# Reshaping a nanobody against UPF0102 protein DIT45_03595

The target was UPF0102 protein DIT45_03595 from Candidatus Acetothermia bacterium.

Target sequence: MNKGHRAGQWGEEIACEYLRNQGYEIVERNWHSRFGEVDIIAREGDTLVFVEVKVRTGSGFGGPEAALTARKRARITATARAYLSRVDADLPVRFDFVALIGEKVKLYRDAFQVEEPCSRGC

Starting nanobody, numbered sequentially: EVQLVESGGGLVQPGGSLRLSCAASGGTVDYPLAGWFRQAPGKEREFVAAIFIAISLTAYADSVKGRFTISADNSKNTAYLQMNSLKPEDTAVYYCAKRDLSLNVDWGQGTLVTVSS

Predicted complex (target, then binder):
């Protein structure tokens, strides 16, 4: 049974409410492209924010660098580019990370940066 | 083995209220996350509400916002769902779920809620 997989889904529901309490506006949830998916797309002011959500035990969390491997960053970045192309957005972009660690919620703003934004000649 | 037991379901007229309870028995397991899901006949099980207990952070499905309130009594290891302004669309089997510190999810057996005129 996929009960463990569904546990991540209600973690995303909690993360959305945490972000709303931090002043984010939720724009999309679980947005899919052929390159991958992004858990949450939000706005903070004029910035479009792509958010990855992870649930970890306290002993199993190695920080955002361990949770956001190069492969995951590339997947999220490719999906973000697809989204920006679809909505024809010309907004600053940021990548955030929300961790649900035992009984704590941690928000990491600007958890990673892309080498080259897809604003010209991707 | 810990078991989750739902109670409080039943038959109610549209506009009525019910209060569901979910108690953990058979052990002393900490559950930082508790929630309610529901499954109407012929439909997939869907999220209703969740509470992240340590910081009292709650989340709701859009279809129940403003009508349902989730809460928890950590001293009794019990979660509650207050359901107000019930509609026929709320008719479903309601399942309690809790996630422990090891990320295992335990499920209750379900309690039937029927909203009909």
């Amino acid at each position: 049974m996929n009960k463990g997989h569904r546990a991540g889904q209600w973690g995303e529901e909690i993360a959305c409410e945490y972000l709303r309490n931090q002043g984010y506006e939720i724009v999309e949830r679980n947005w899919h492209s052929r390159f991958g998916e992004v858990d949450i797309i939000a706005r903070e002011g004029d910035t479009l924010v792509f958010v990855e959500v992870k649930v970890r035990t306290g002993s199993g969390f190695g920080g955002p660098e361990a949770a956001l491997t190069a492969r995951k960053r590339a997947r999220i970045t490719a999906t973000a580019r697809a989204y920006l192309s679809r909505v024809d957005a010309d907004l600053p972009v940021r990548f955030d990370f929300v961790a649900l660690i035992g009984e704590k919620v941690k928000l990491y703003r600007d958890a990673f940066q892309v080498e080259e934004p897809c604003s010209r000649g991707c | 083995e810990v078991q989750l037991v739902e109670s409080g379901g039943g038959l109610v007229q549209p506009g009525g209220s019910l209060r569901l309870s979910c108690a953990a028995s058979g052990g002393t397991v900490d559950y930082p996350l508790a929630g309610w899901f529901r499954q109407a006949p012929g439909k997939e099980r869907e999220f209703v509400a969740a509470i992240f207990i340590a910081i009292s952070l709650t989340a709701y499905a859009d279809s129940v916002k403003g009508r349902f309130t989730i809460s928890a009594d950590n001293s009794k290891n019990t979660a509650y769902l207050q359901m107000n302004s019930l509609k026929p669309e709320d008719t479903a089997v309601y399942y309690c779920a809790k996630r422990d510190l090891s990320l295992n999810v335990d499920w209750g057996q379900g309690t039937l809620v029927t909203v009909s005129s």

All structures and binding outcomes here were estimated by computation, and none was measured.

## Design 1: L103→F

Carrying L103→F, the binder was predicted to attach less firmly. In CDR3, leucine had rested against target V55, R56 and T57. Phenylalanine lost T57, although binder I55 picked up target V105. A flat ring may have fitted this strand and loop less well than a branched chain. The starting nanobody remained the incumbent.

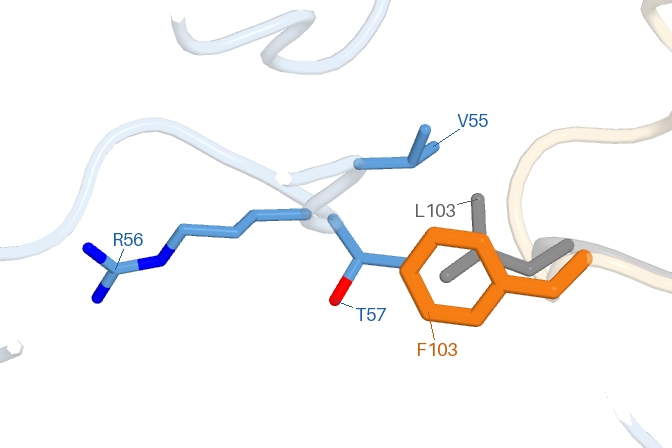
L103→F, with the old side chain in gray, the new one in orange and target V55, R56 and T57 in blue. In every panel, a dashed line is a polar contact in that particular model; the text goes by what most predictions agree on, which may be fewer bonds.

## Design 2: L33→V/G35→R

Predicted affinity following L33→V/G35→R turned out far lower. In CDR1, L33 had lain against target W10 and I14, while G35 grazed W10. The variant could not be placed reliably, leaving no new contacts to compare. Valine may have been too short, or arginine too bulky beside the tryptophan.

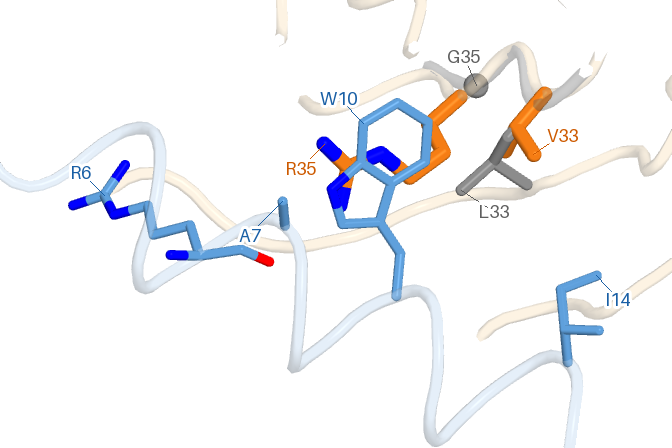
L33→V/G35→R laid onto the incumbent's pose, near target W10 and I14.

## Design 3: T58→R/V105→D

Given T58→R/V105→D, the binder was expected to bind better, and this design became the incumbent. Position 58 in CDR2 only brushed target E17, before and after. In CDR3, valine had contacted target A7 and W10, whereas aspartate hardly reached W10. These contacts did not explain the gain. Arginine might have offered some attraction to acidic E17, but neither substitution was tested alone.

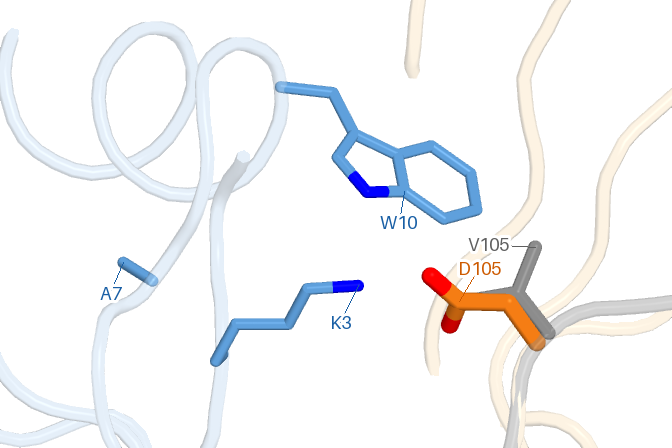
Binder V105→D beside target K3, A7 and W10.

## Design 4: K98→L/L103→A

As a result of K98→L/L103→A, computed affinity was lost. Within CDR3, position 98 stayed at the fringe of target W10, while alanine reduced the packing against target V55, R56 and T57 to a faint touch on V55 and R56. Binder D105 gained a hydrogen bond to W10, but binder P32 lost target E103. Removing leucine's nonpolar bulk was a plausible cost.

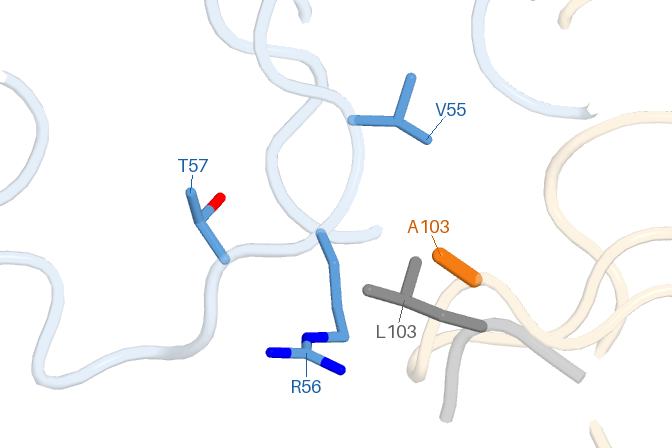
L103→A beside target V55, R56 and T57.

## Design 5: G35→R/S102→A

With G35→R/S102→A, the binder was predicted to hold on far less firmly. G35 in CDR1 had skimmed target W10, S102 in CDR3 had skimmed target T57, and the variant yielded no dependable bound structure. Both designs containing G35→R had now behaved this way, suggesting little room beside W10, though each included another substitution.

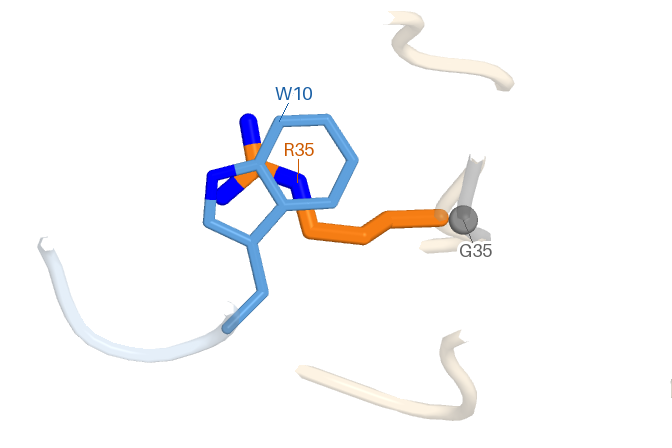
G35→R superimposed on the incumbent's pose, with target W10.

## Design 6: R99→Q

Modelled affinity after R99→Q came out lower. This CDR3 arginine had lain against target W10 and hydrogen-bonded to the backbone of target A7. Glutamine kept the tryptophan contact but lost the bond, probably for lack of reach. A new contact between framework F37 and target H5 apparently did not compensate.

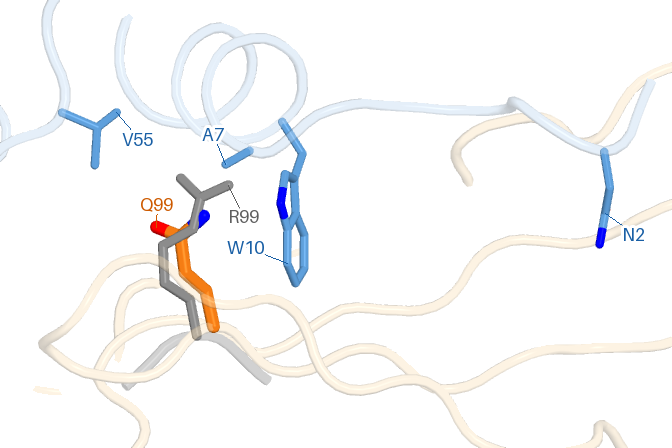
R99→Q with target N2, A7, W10 and V55.

## Design 7: L57→I/R99→L

Once given L57→I/R99→L, the binder was expected to bind far worse. Isoleucine in CDR2 kept target E17 and Y18 and added I14. Leucine in CDR3 touched target A7 and W10, but its side chain could not donate arginine's hydrogen bond. Framework F47 also lost W10. The missing bond probably mattered again, although isoleucine's different branching may have contributed.

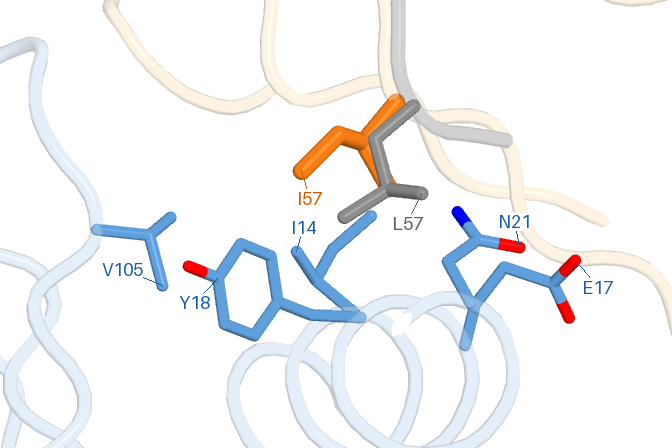
L57→I among target I14, E17, Y18 and N21.

## Design 8: A34→Y/F52→L

A34→Y/F52→L resulted in a loss of predicted affinity. Position 34 in CDR1 remained marginal to target W10 despite its new ring. In CDR2, F52 had spanned target I14, E103, K104 and V105, while leucine reached only I14 and E103. Binder A50 lost I14 too. Phenylalanine's broad face seemed better suited to bridging the target's helix and strand.

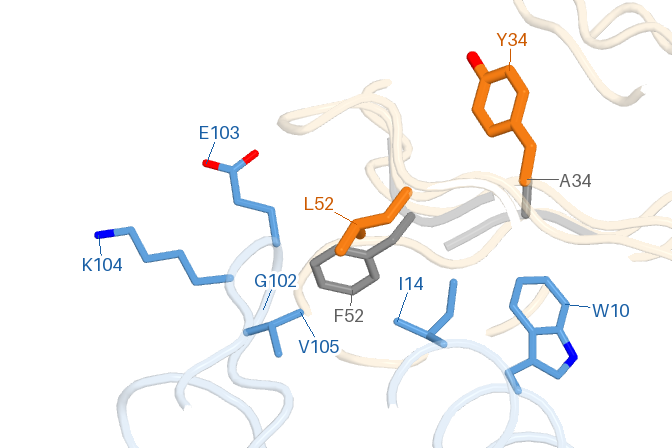
A34→Y/F52→L with target W10, I14, E103, K104 and V105.

## Design 9: L57→K/D105→M

Carrying L57→K/D105→M, the binder was predicted to attach much less firmly. L57 in CDR2 had nestled against target E17 and Y18, while D105 in CDR3 scarcely met target W10. No trustworthy pose emerged to explain the drop. Lysine might seem a natural partner for E17, but partly burying its charge could have been costly.

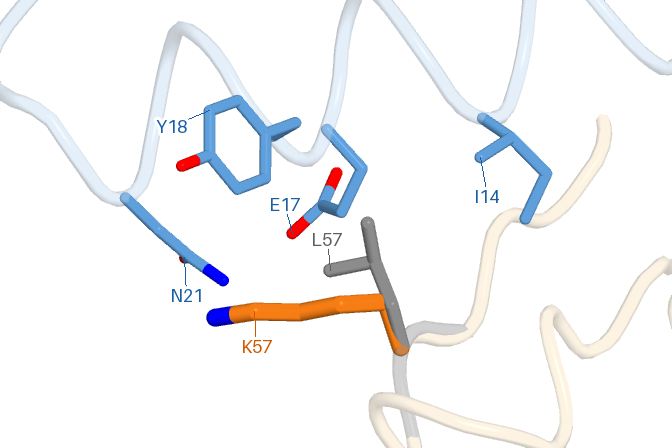
L57→K overlaid on the incumbent's pose, near target I14, E17, Y18 and N21.

## Design 10: A54→N

Computed affinity following A54→N was lower. Alanine in CDR2 had only just reached target E103, and asparagine made fuller contact, so the contacts alone did not account for the decline. Pressing polar groups together can displace their water without supplying good hydrogen bonds in return, which may have happened here.

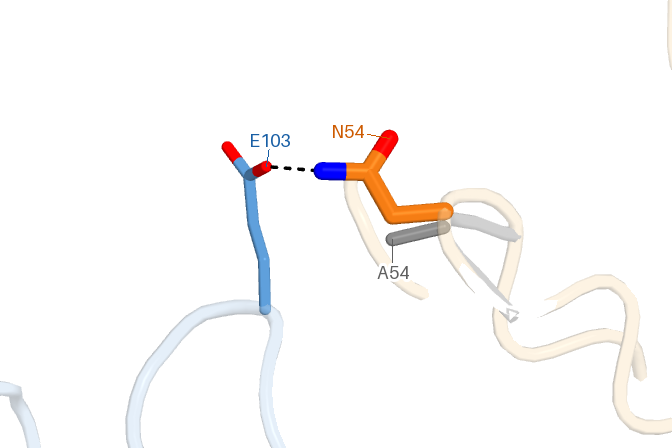
A54→N next to target E103.

## Design 11: L57→F/A59→M

Given L57→F/A59→M, the binder was expected to bind much worse. Both CDR2 residues had sat on the target helix, L57 against E17 and Y18, and A59 against E13 and I14. The variant's placement was too uncertain to interpret. Enlarging both side chains may have crowded a surface where the proteins already approached closely.

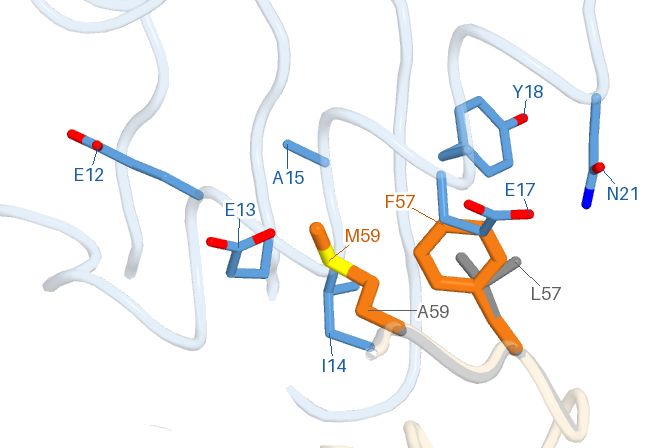
L57→F/A59→M laid onto the incumbent's pose, with target E13, I14, E17 and Y18.

## Design 12: L57→M/A59→S

As a result of L57→M/A59→S, much predicted affinity was lost. In CDR2, methionine retained target E17 and Y18 and added I14. Serine hydrogen-bonded to the backbone of target E13 but gave up alanine's contact with I14, and framework F47 lost target W10. The new bond may have been a poor trade for that nonpolar packing, though methionine's flexibility could also have hurt.

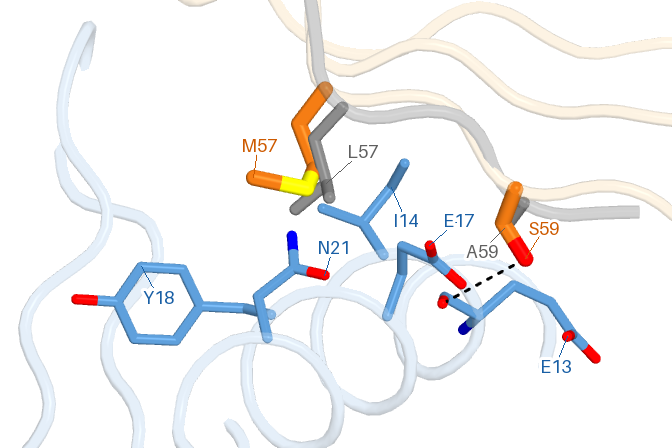
L57→M/A59→S against target E13, I14, E17 and Y18.

## Design 13: P32→M/L101→F

With P32→M/L101→F, the binder was predicted to attach more firmly, and both substitutions joined the incumbent. In CDR1, proline had contacted target E103, whereas methionine reached target V55 and G102. In CDR3, phenylalanine kept G102 and added E103. Binder F52 gained target L100, while binder L33 lost target I14. Together, the larger side chains seemed to cover the target loop better, where glycine left the backbone accessible.

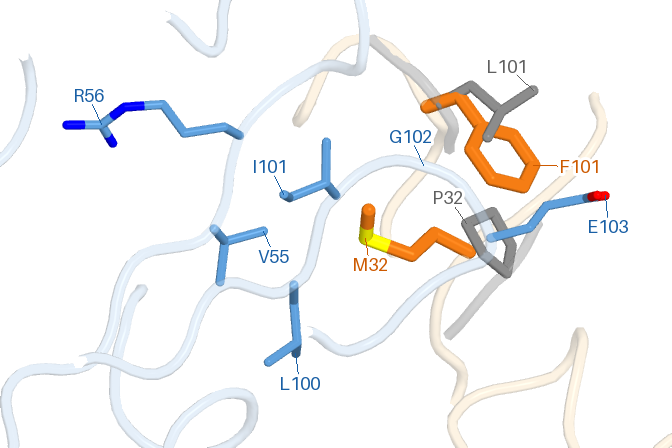
P32→M/L101→F with target V55, L100, G102 and E103.

## Design 14: A34→R/L103→M

Modelled affinity after A34→R/L103→M turned out lower. Arginine in CDR1 only grazed target W10, as alanine had. Methionine in CDR3 held target V55 and R56 but lost T57, although binder L33 regained target I14. As with phenylalanine and alanine, replacing L103 came with the loss of T57, suggesting that shape mattered beyond hydrophobicity.

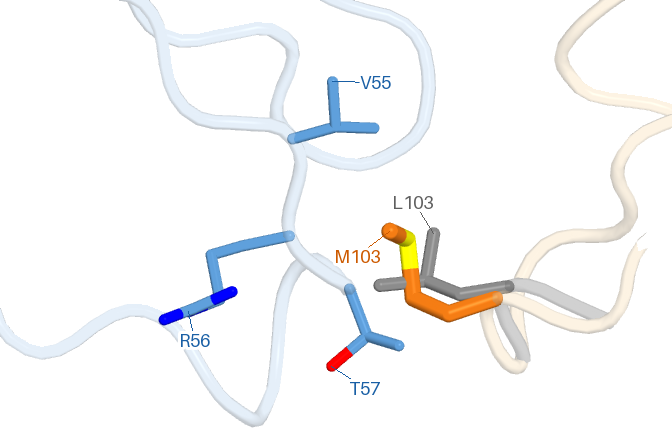
L103→M beside target V55, R56 and T57.

## Design 15: L33→M

Given L33→M, the binder was expected to bind better, making this the new incumbent. Both side chains leaned on target W10 from CDR1, and the only added contact lay elsewhere, between binder I55 and target V105. Unbranched methionine, with its polarizable sulfur, may have settled more comfortably against the indole ring and let CDR2 adjust.

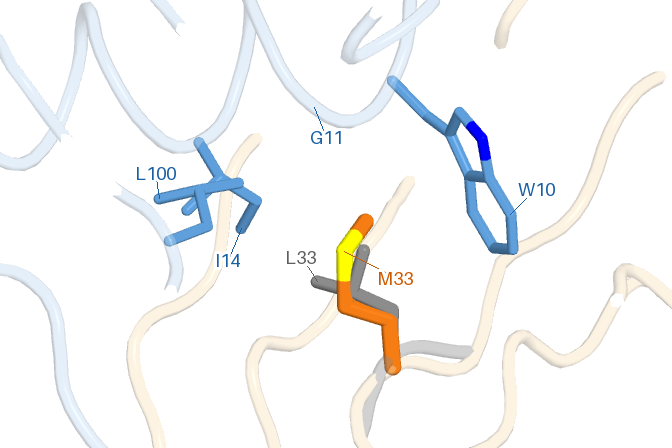
L33→M with target W10, G11, I14 and L100.

## Design 16: F52→L/R58→P

F52→L/R58→P cost a great deal of computed affinity. In CDR2, leucine kept target I14 but lost E103, K104 and V105, and binder I55 also parted from target V105. Proline made only glancing contact with target I14 and E17. Removing the ring again appeared harmful, and proline may also have strained the binder's backbone.

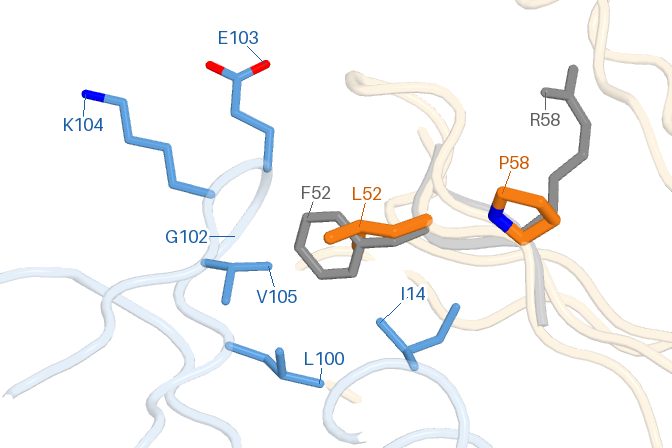
F52→L/R58→P with target I14, E103, K104 and V105.

## Design 17: F101→W/L103→Q

Carrying F101→W/L103→Q, the binder was predicted to attach far less firmly. In CDR3, tryptophan met target G102 and E103 just as phenylalanine had, while glutamine kept target V55 but lost R56 and T57. Binder M32 lost target G102, and binder I55 lost target V105. A polar amide probably replaced leucine poorly, and the larger ring may have displaced its neighbors.

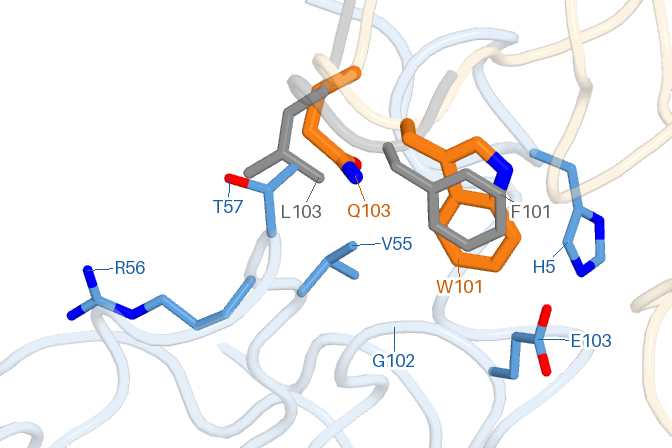
F101→W/L103→Q with target V55, R56, T57, G102 and E103.

## Design 18: M33→A/A34→V

Predicted affinity following M33→A/A34→V was far lower. In CDR1, position 33 still contacted target W10 and position 34 stayed peripheral to it. However, binder I55 lost target V105, and binder A59 lost target I14. Trimming methionine to a methyl group may have left a gap beside W10, though valine's role could not be separated.

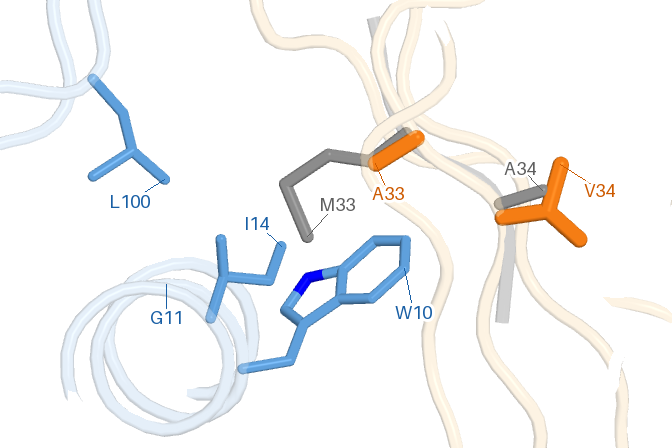
M33→A/A34→V near target W10, G11, I14 and L100.

## Design 19: L57→F

Given L57→F alone, the binder was expected to bind far worse. The CDR2 ring kept leucine's contacts with target I14, E17 and Y18 and added N21. Binder F52 gained target G102, and framework K65 formed a salt bridge with E17. Yet binder I55 lost target V105, and binder L103 lost target T57. Accommodating the ring may have shifted the nanobody, sacrificing fit elsewhere.

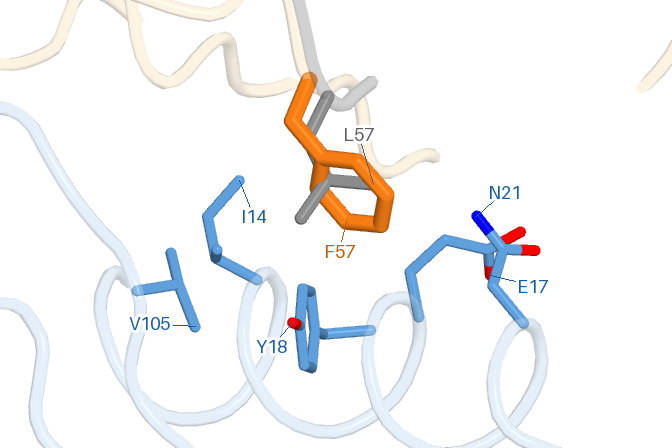
L57→F against target I14, E17, Y18 and N21.

## What this target wants from a binder

Design 15 was the best overall, combining P32→M/L33→M/T58→R/L101→F/V105→D. It was predicted to bind far better than the starting nanobody, with a confidently modelled interface.

Final sequence: EVQLVESGGGLVQPGGSLRLSCAASGGTVDYMMAGWFRQAPGKEREFVAAIFIAISLRAYADSVKGRFTISADNSKNTAYLQMNSLKPEDTAVYYCAKRDFSLNDDWGQGTLVTVSS

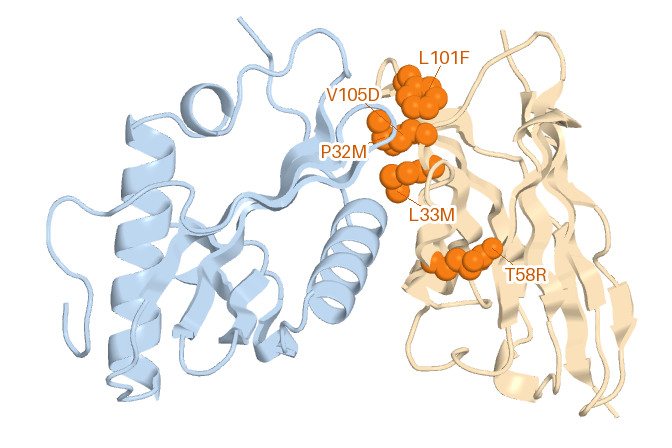
The final complex, with the target in pale blue, the binder in pale orange and side chains that differ from the start as orange spheres.

The predictions favored a largely nonpolar cradle for target W10, built from binder M33, F37, F47, A50 and A97. Binder R99 completed it, lying against the ring while bonding to the backbone of target A7. Farther along the target helix, around E13, I14, E17 and Y18, they favored leucine at binder position 57 and a small alanine at 59.

Beyond the helix, the preferred binder used aromatic F52 to bridge target I14 and E103 through V105, and branched L103 to cover target V55 through T57. Binder M32 and F101, around target G102, were favored as a pair. So were binder R58 and D105, for less clear reasons.

The predictions argued against arginine at binder position 35, shrinking 33 or 52, asparagine at 54, and every tested replacement of L57, R99 or L103, although much of that evidence came from paired substitutions. An added contact, hydrogen bond or salt bridge did not by itself raise predicted affinity, which appeared to depend on a close fit across the whole site.